The target is a nucleotidyltransferase, and the binder sits on a mostly helical patch of its surface that mixes hydrophobic and charged side chains.

Target sequence: MKREIKKYLYDVKISIESIDEYLGGKRDFFEYQNNKLLRRAIERELEIIGEAMNRALKLDPDIEIQHARQIVDTRNWVIHGYDKVDDVVIWAIISKHLPALKIEIDEFLEKE

The starting design is an 86-residue minibinder: GYSEEELQDLMARFLLRILEENFEEDLSEDEVIRRAAEFVRAQGMDPDSPKVQRALRRLMEILYFIFFPDMDAEAGFEELIRRARQ

Co-folded model of the target and the binder:
């Protein structure tokens, strides 16, 4: 069980790193908004992140990862039809929440 | 009045602005509501229009999801409308 939770958290970390790679170290909202291939790749990674985090939460509902529920709920924003407000919401998640989540995951994994 | 598409554009502009400002310093709930009310007034949005209120309610739900997940978005919306009327 503890090893399985770590596997899911490692999967989340890999997907966050993939998103960083797709962005190429640049954080440009308008480039993101105008690149459908990039948006689809990132949306897929967010689905993977949400599912892996959800599985970890089911095994340990009291897991000390502050952003866990918020990240699972991200899937609600990825599935809907596309509009300009949804683009900014996704951008906020990848710019603010994913970096914070990665730090929390790294700290959790180090305690083991 | 504003069309639905124009309201979406305005909400997206404000969201992006708040996201950028929050990177520079953590903004409190009060500061976010104050800036939202200033934006509503500056853009000439009618806070009593049902169409505008639906857009602003969605905006507050999004802002609270992103920045204040443990706080009451409906209370934030009510306060926004109250300040925008002034």

Every structure and binding outcome here is computed rather than measured. Each trial swaps binder residues and ranks the variant against the reference, the best design so far.

## Trial 1: Position 62

Swapping isoleucine 62 to tryptophan changes a helix 3 residue that touches target Trp77 and Val89. Which version binds more strongly?

Result: The reference is predicted to, and it stays. Tryptophan keeps both contacts and adds target Val85, but may be too bulky here.

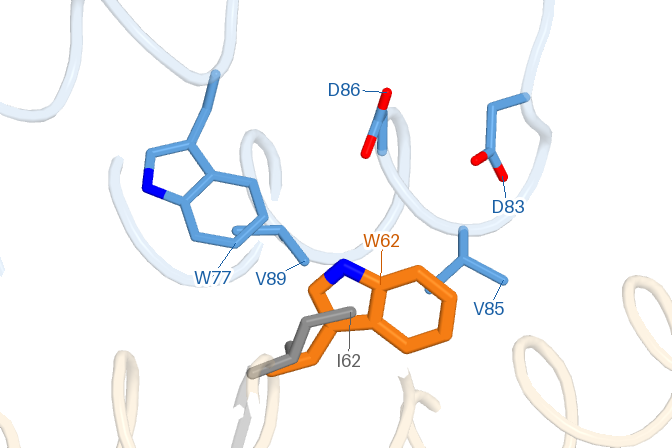
Isoleucine 62 to tryptophan, with the old side chain gray, the new one orange, and target residues including Trp77 and Val89 blue. Only one of the repeated predictions is pictured each time, with dashes for its possible hydrogen bonds; the description keeps to bonds found in a majority of the models.

## Trial 2: Position 12

Should alanine 12 to methionine go into affinity maturation? The alanine, in helix 1, meets target Lys84 and Val85.

Result: Yes; predicted binding improves, making this the reference. Methionine touches target Phe29, Lys84 and Val88, so its longer hydrophobic reach probably helps.

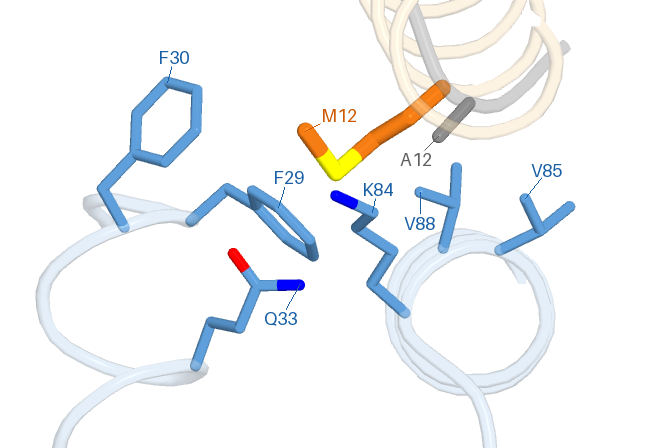
Alanine 12 to methionine, beside target Phe29, Lys84 and Val88.

## Trial 3: Positions 8, 15 and 69

Take glutamine 8 to tyrosine, leucine 15 to phenylalanine and proline 69 to serine. On the target, the glutamine touches Val85, the leucine Val88, and the proline His67 and Gln70. Would the hold loosen?

Result: Yes, sharply in the prediction. No reliable bound arrangement emerges, so contacts cannot explain why.

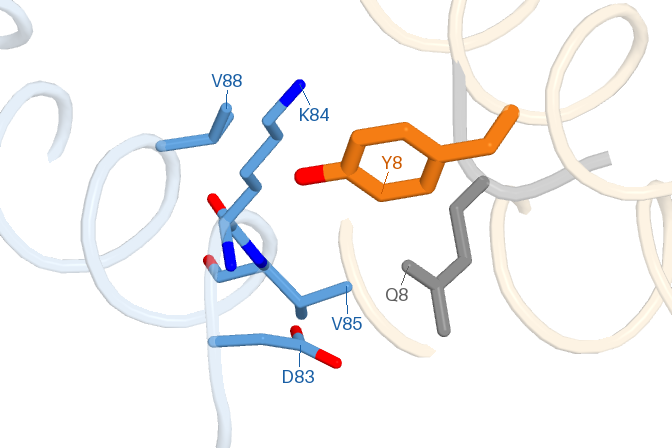
Glutamine 8 to tyrosine, near target Lys84 and Val85.

## Trial 4: Positions 16, 58 and 65

Next come leucine 16 to valine, arginine 58 to threonine and phenylalanine 65 to tryptophan. On the target, the leucine touches Phe29, Phe30 and Val88, the arginine pairs with Asp83 and Asp86, and the phenylalanine meets Gln70, Asp73, Trp77, Val89 and Ile93. Which design is stronger?

Result: The reference, by a wide computed margin. Valine loses target Phe30, threonine forfeits the salt bridges, and tryptophan packs differently. Any of these could contribute.

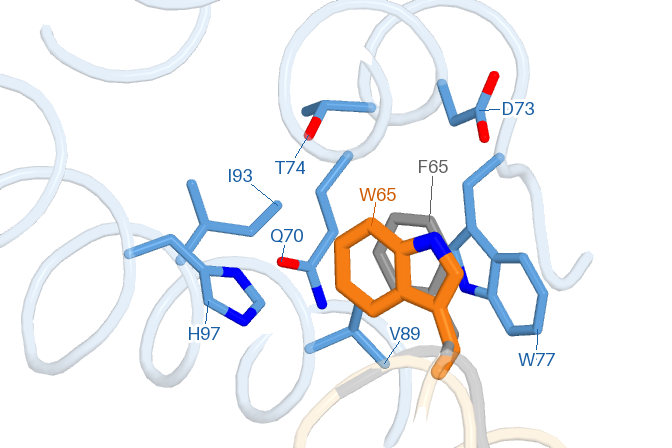
Phenylalanine 65 to tryptophan, among target Gln70, Trp77 and His97.

## Trial 5: Position 83

Is arginine 83 to tyrosine worth including? This helix 4 arginine has no consistent target contact.

Result: Optional; predicted binding is about equal, and the reference stays. Tyrosine finds no lasting partner either, which likely explains the tie.

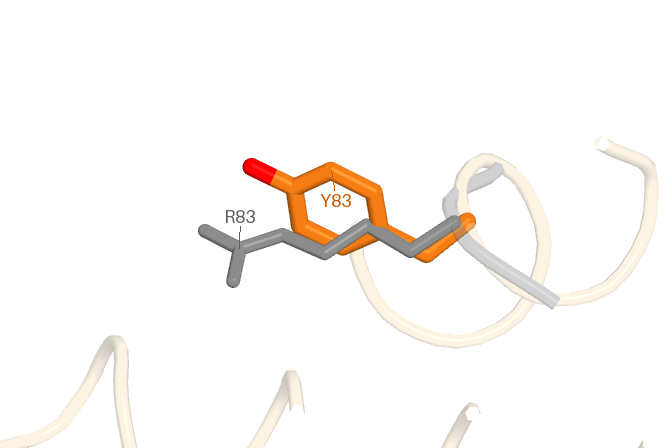
Arginine 83 to tyrosine, with no target residue close enough to draw.

## Trial 6: Positions 16, 58 and 65

Would leucine 16 to tyrosine, arginine 58 to histidine and phenylalanine 65 to tryptophan weaken the grip? The originals engage the target's Phe29 patch, aspartate pair and Trp77 region, respectively.

Result: Yes, the modelled grip is far weaker. The binder's placement is uncertain, leaving the cause open, though mostly uncharged histidine may replace arginine poorly.

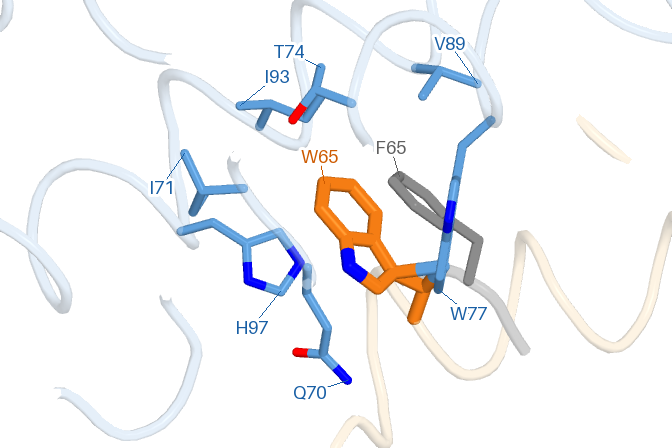
Phenylalanine 65 to tryptophan, near target Gln70, Thr74 and Trp77.

## Trial 7: Position 66

How does isoleucine 66 to alanine rank? The isoleucine rests against target Ala92 and makes a backbone hydrogen bond to target His97.

Result: The reference is predicted to bind much more strongly. The backbone bond survives and another forms to target Gln70, but the Ala92 contact disappears, suggesting that hydrophobic packing matters here.

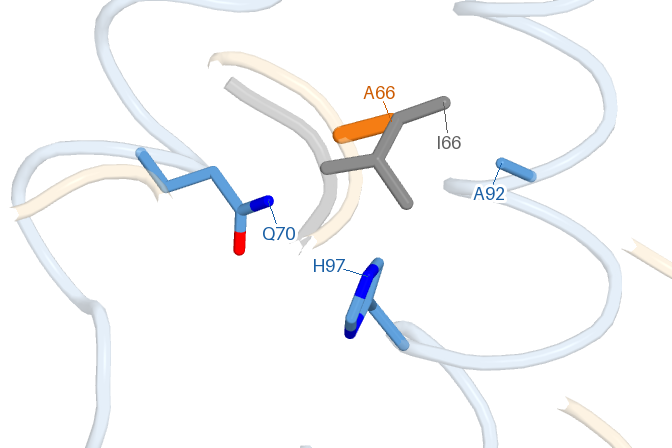
Isoleucine 66 to alanine, with target Gln70, Ala92 and His97.

## Trial 8: Positions 8, 15 and 62

Should glutamine 8 to lysine, leucine 15 to tyrosine and isoleucine 62 to leucine advance? On the target, the glutamine touches Val85, the leucine Val88, and the isoleucine Trp77 and Val89.

Result: No; computed binding falls steeply. The modelled complex is too uncertain to supply a reason.

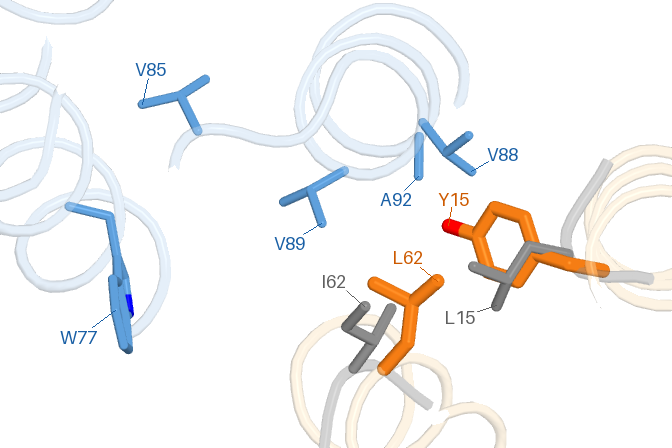
Isoleucine 62 to leucine and leucine 15 to tyrosine, near target Trp77, Val88 and Val89.

## Trial 9: Positions 16, 62 and 65

Would leucine 16 to valine, isoleucine 62 to valine and phenylalanine 65 to tyrosine loosen the hold? The leucine covers the target's Phe29 patch, while the other two share target Trp77 and Val89.

Result: Yes, the predicted hold loosens. Binder Val16 loses target Phe30, and binder Val62 loses target Trp77. Tyrosine adds a hydrogen bond to the target's Gln70 backbone but leaves its Asp73 and Ile93. Lost packing may outweigh that bond.

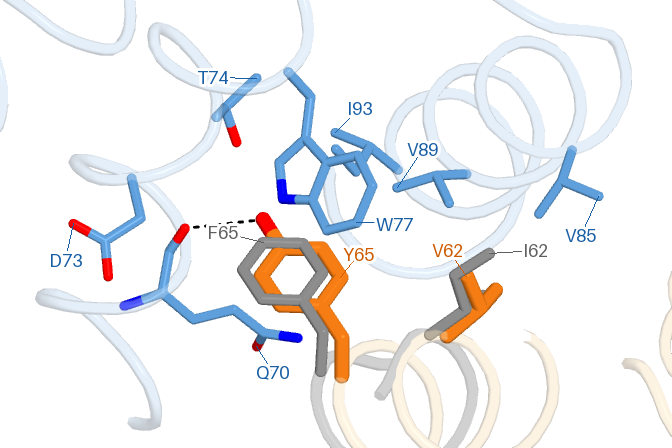
Phenylalanine 65 to tyrosine and isoleucine 62 to valine, beside target Gln70, Trp77 and Val89.

## Trial 10: Position 62

Swapping isoleucine 62 to alanine shortens a side chain touching target Trp77 and Val89. Which version binds more tightly?

Result: The variant is predicted to be far stronger and becomes the reference. Alanine retains target Trp77, while binder Phe65 gains target Thr74 and binder Ile66 gains target Val89. Less bulk plausibly lets helix 3 settle better.

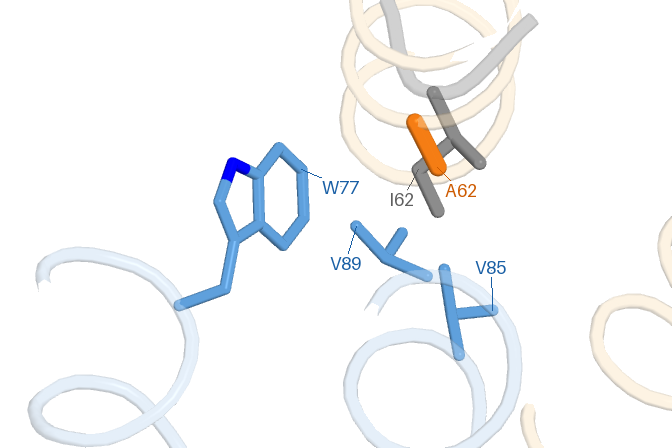
Isoleucine 62 to alanine, with target Trp77, Val85 and Val89.

## Trial 11: Positions 12, 15 and 62

Do methionine 12 to tyrosine, leucine 15 to isoleucine and alanine 62 to methionine belong in affinity maturation? On the target, the original methionine touches Phe29, Lys84 and Val88, the leucine Val88, and the alanine Trp77.

Result: No; expected binding is much weaker, although those contacts persist and tyrosine hydrogen-bonds to target Gln33. Crowding by binder Met62, which reaches target Val85 and Val89, is one possible cause.

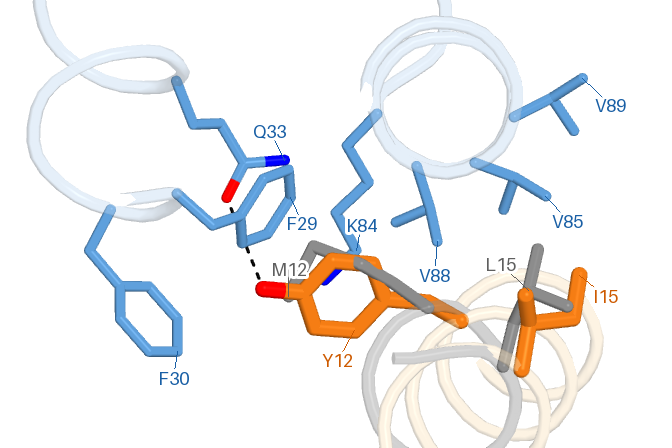
Methionine 12 to tyrosine and leucine 15 to isoleucine, near target Phe29, Gln33 and Val88.

## Trial 12: Positions 16, 19 and 23

Consider leucine 16 to lysine, leucine 19 to isoleucine and phenylalanine 23 to glutamine. In order, the originals touch the target's Phe29 patch, its Ala92, and its Ser95 and Lys96. Does the grip slacken?

Result: Yes, greatly in the model. Lysine loses target Phe30, isoleucine only grazes the surface, and glutamine has no stable partner. Reduced hydrophobic coverage is a likely reason.

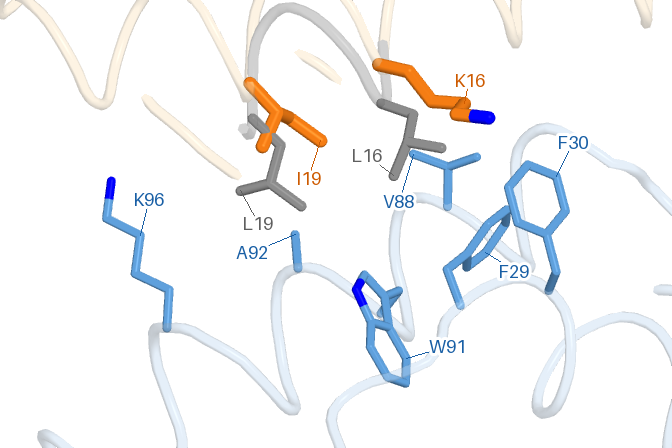
Leucine 16 to lysine and leucine 19 to isoleucine, near target Phe29, Phe30 and Ala92.

## Trial 13: Position 16

Where does leucine 16 to phenylalanine rank? The leucine lies against target Phe29, Phe30 and Val88.

Result: The two look equivalent in predicted binding, so leucine stays. The ring keeps the same partners, apparently doing the same hydrophobic job.

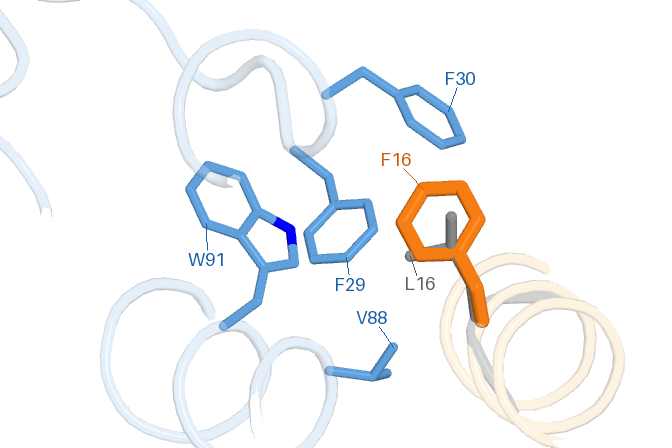
Leucine 16 to phenylalanine, with target Phe29, Phe30 and Val88.

## Trial 14: Position 12

Should methionine 12 to alanine go forward? The methionine contacts target Phe29, Lys84 and Val88.

Result: Optional; computed binding seems unaffected, and methionine stays. Alanine returns to target Lys84 and Val85. Methionine's earlier advantage may depend on context, since binder position 62 is now alanine.

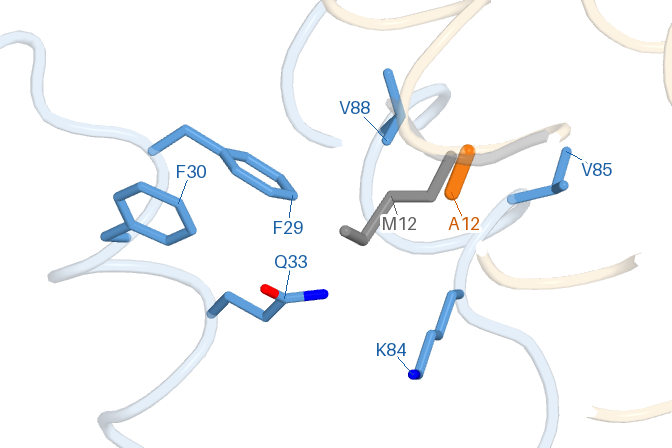
Methionine 12 to alanine, beside target Phe29, Lys84 and Val85.

## Trial 15: Positions 8, 15 and 27

Would glutamine 8 to arginine, leucine 15 to alanine and leucine 27 to proline loosen the hold? The glutamine now touches target Asp83 and Lys84, binder Leu15 meets target Val88, and binder Leu27, in a loop, lacks a regular target partner.

Result: No, the predicted hold tightens, and all three swaps enter the reference. Arginine touches target Tyr82 and Asp83 and hydrogen-bonds to the former's backbone. Alanine keeps target Val88, while proline remains unengaged. The new bond or reduced bulk could help, but neither is tested alone.

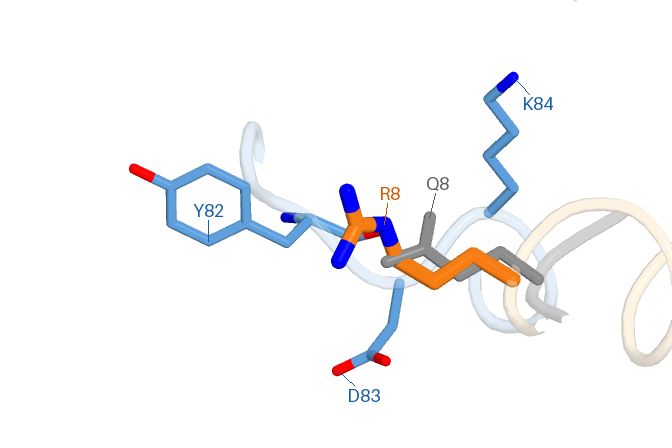
Glutamine 8 to arginine, with target Tyr82, Asp83 and Lys84.

## Trial 16: Positions 19, 67 and 69

Take leucine 19 to valine, phenylalanine 67 to glutamate and proline 69 to glutamine. On the target, the leucine meets Ala92, the phenylalanine brushes Lys96, and the proline touches His67 and Gln70. Which design is stronger?

Result: The reference, by a large predicted margin. Valine keeps target Ala92, glutamate forms a salt bridge with target Lys96, and glutamine hydrogen-bonds to target His67 but loses Gln70. These polar links may not repay the cost of shedding water and disturbing nearby packing.

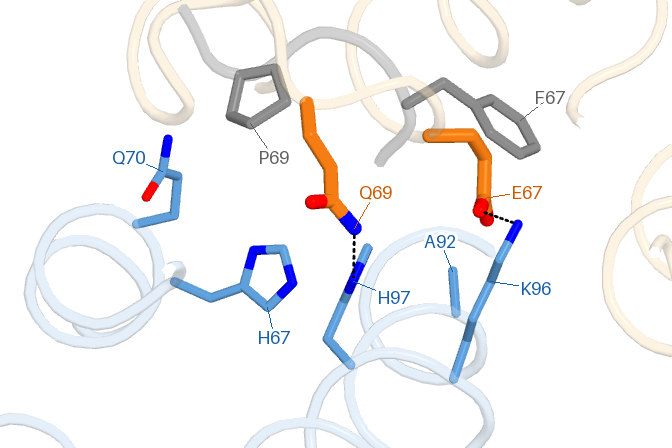
Proline 69 to glutamine and phenylalanine 67 to glutamate, near target His67, Gln70 and Lys96.

## What this target wants

The best design comes from trial 15 and is predicted to bind far better than the start. It carries the new residues Arg8, Met12, Ala15, Pro27 and Ala62.

Final sequence: GYSEEELRDLMMRFALRILEENFEEDPSEDEVIRRAAEFVRAQGMDPDSPKVQRALRRLMEALYFIFFPDMDAEAGFEELIRRARQ

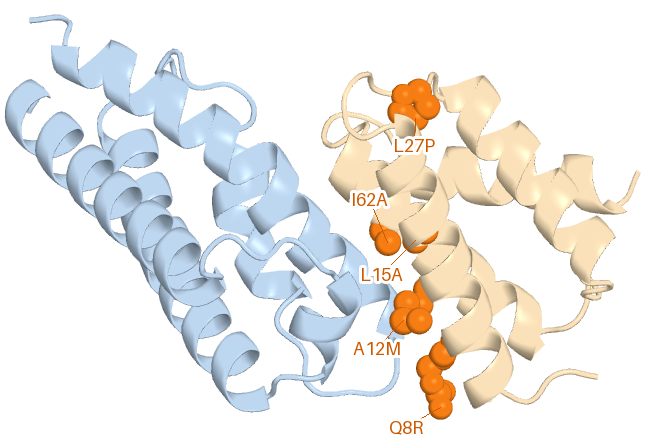
The final complex, with the target pale blue, the binder pale orange, and side chains that differ from the start as orange spheres.

On binder helix 3, the predictions favor a small alanine at 62, facing target Trp77, and a larger hydrophobic residue at 66, facing target Ala92. Single swaps support both. Combined swaps argue more tentatively for keeping binder Arg58 by the target's aspartates, along with binder Phe65 and the loop residues Phe23 and Pro69.

On binder helix 1, they favor leucine or phenylalanine at 16, against target Phe29 and Phe30. Methionine and alanine serve about equally at 12 once position 62 is alanine. Binder Leu19 is changed only in combinations, and Arg8, Ala15 and Pro27 are supported only as a group.

The predictions discourage bulk at binder position 62 and trimming at 66 and, less certainly, aromatic rings at 15 or trading hydrophobic packing for extra polar bonds.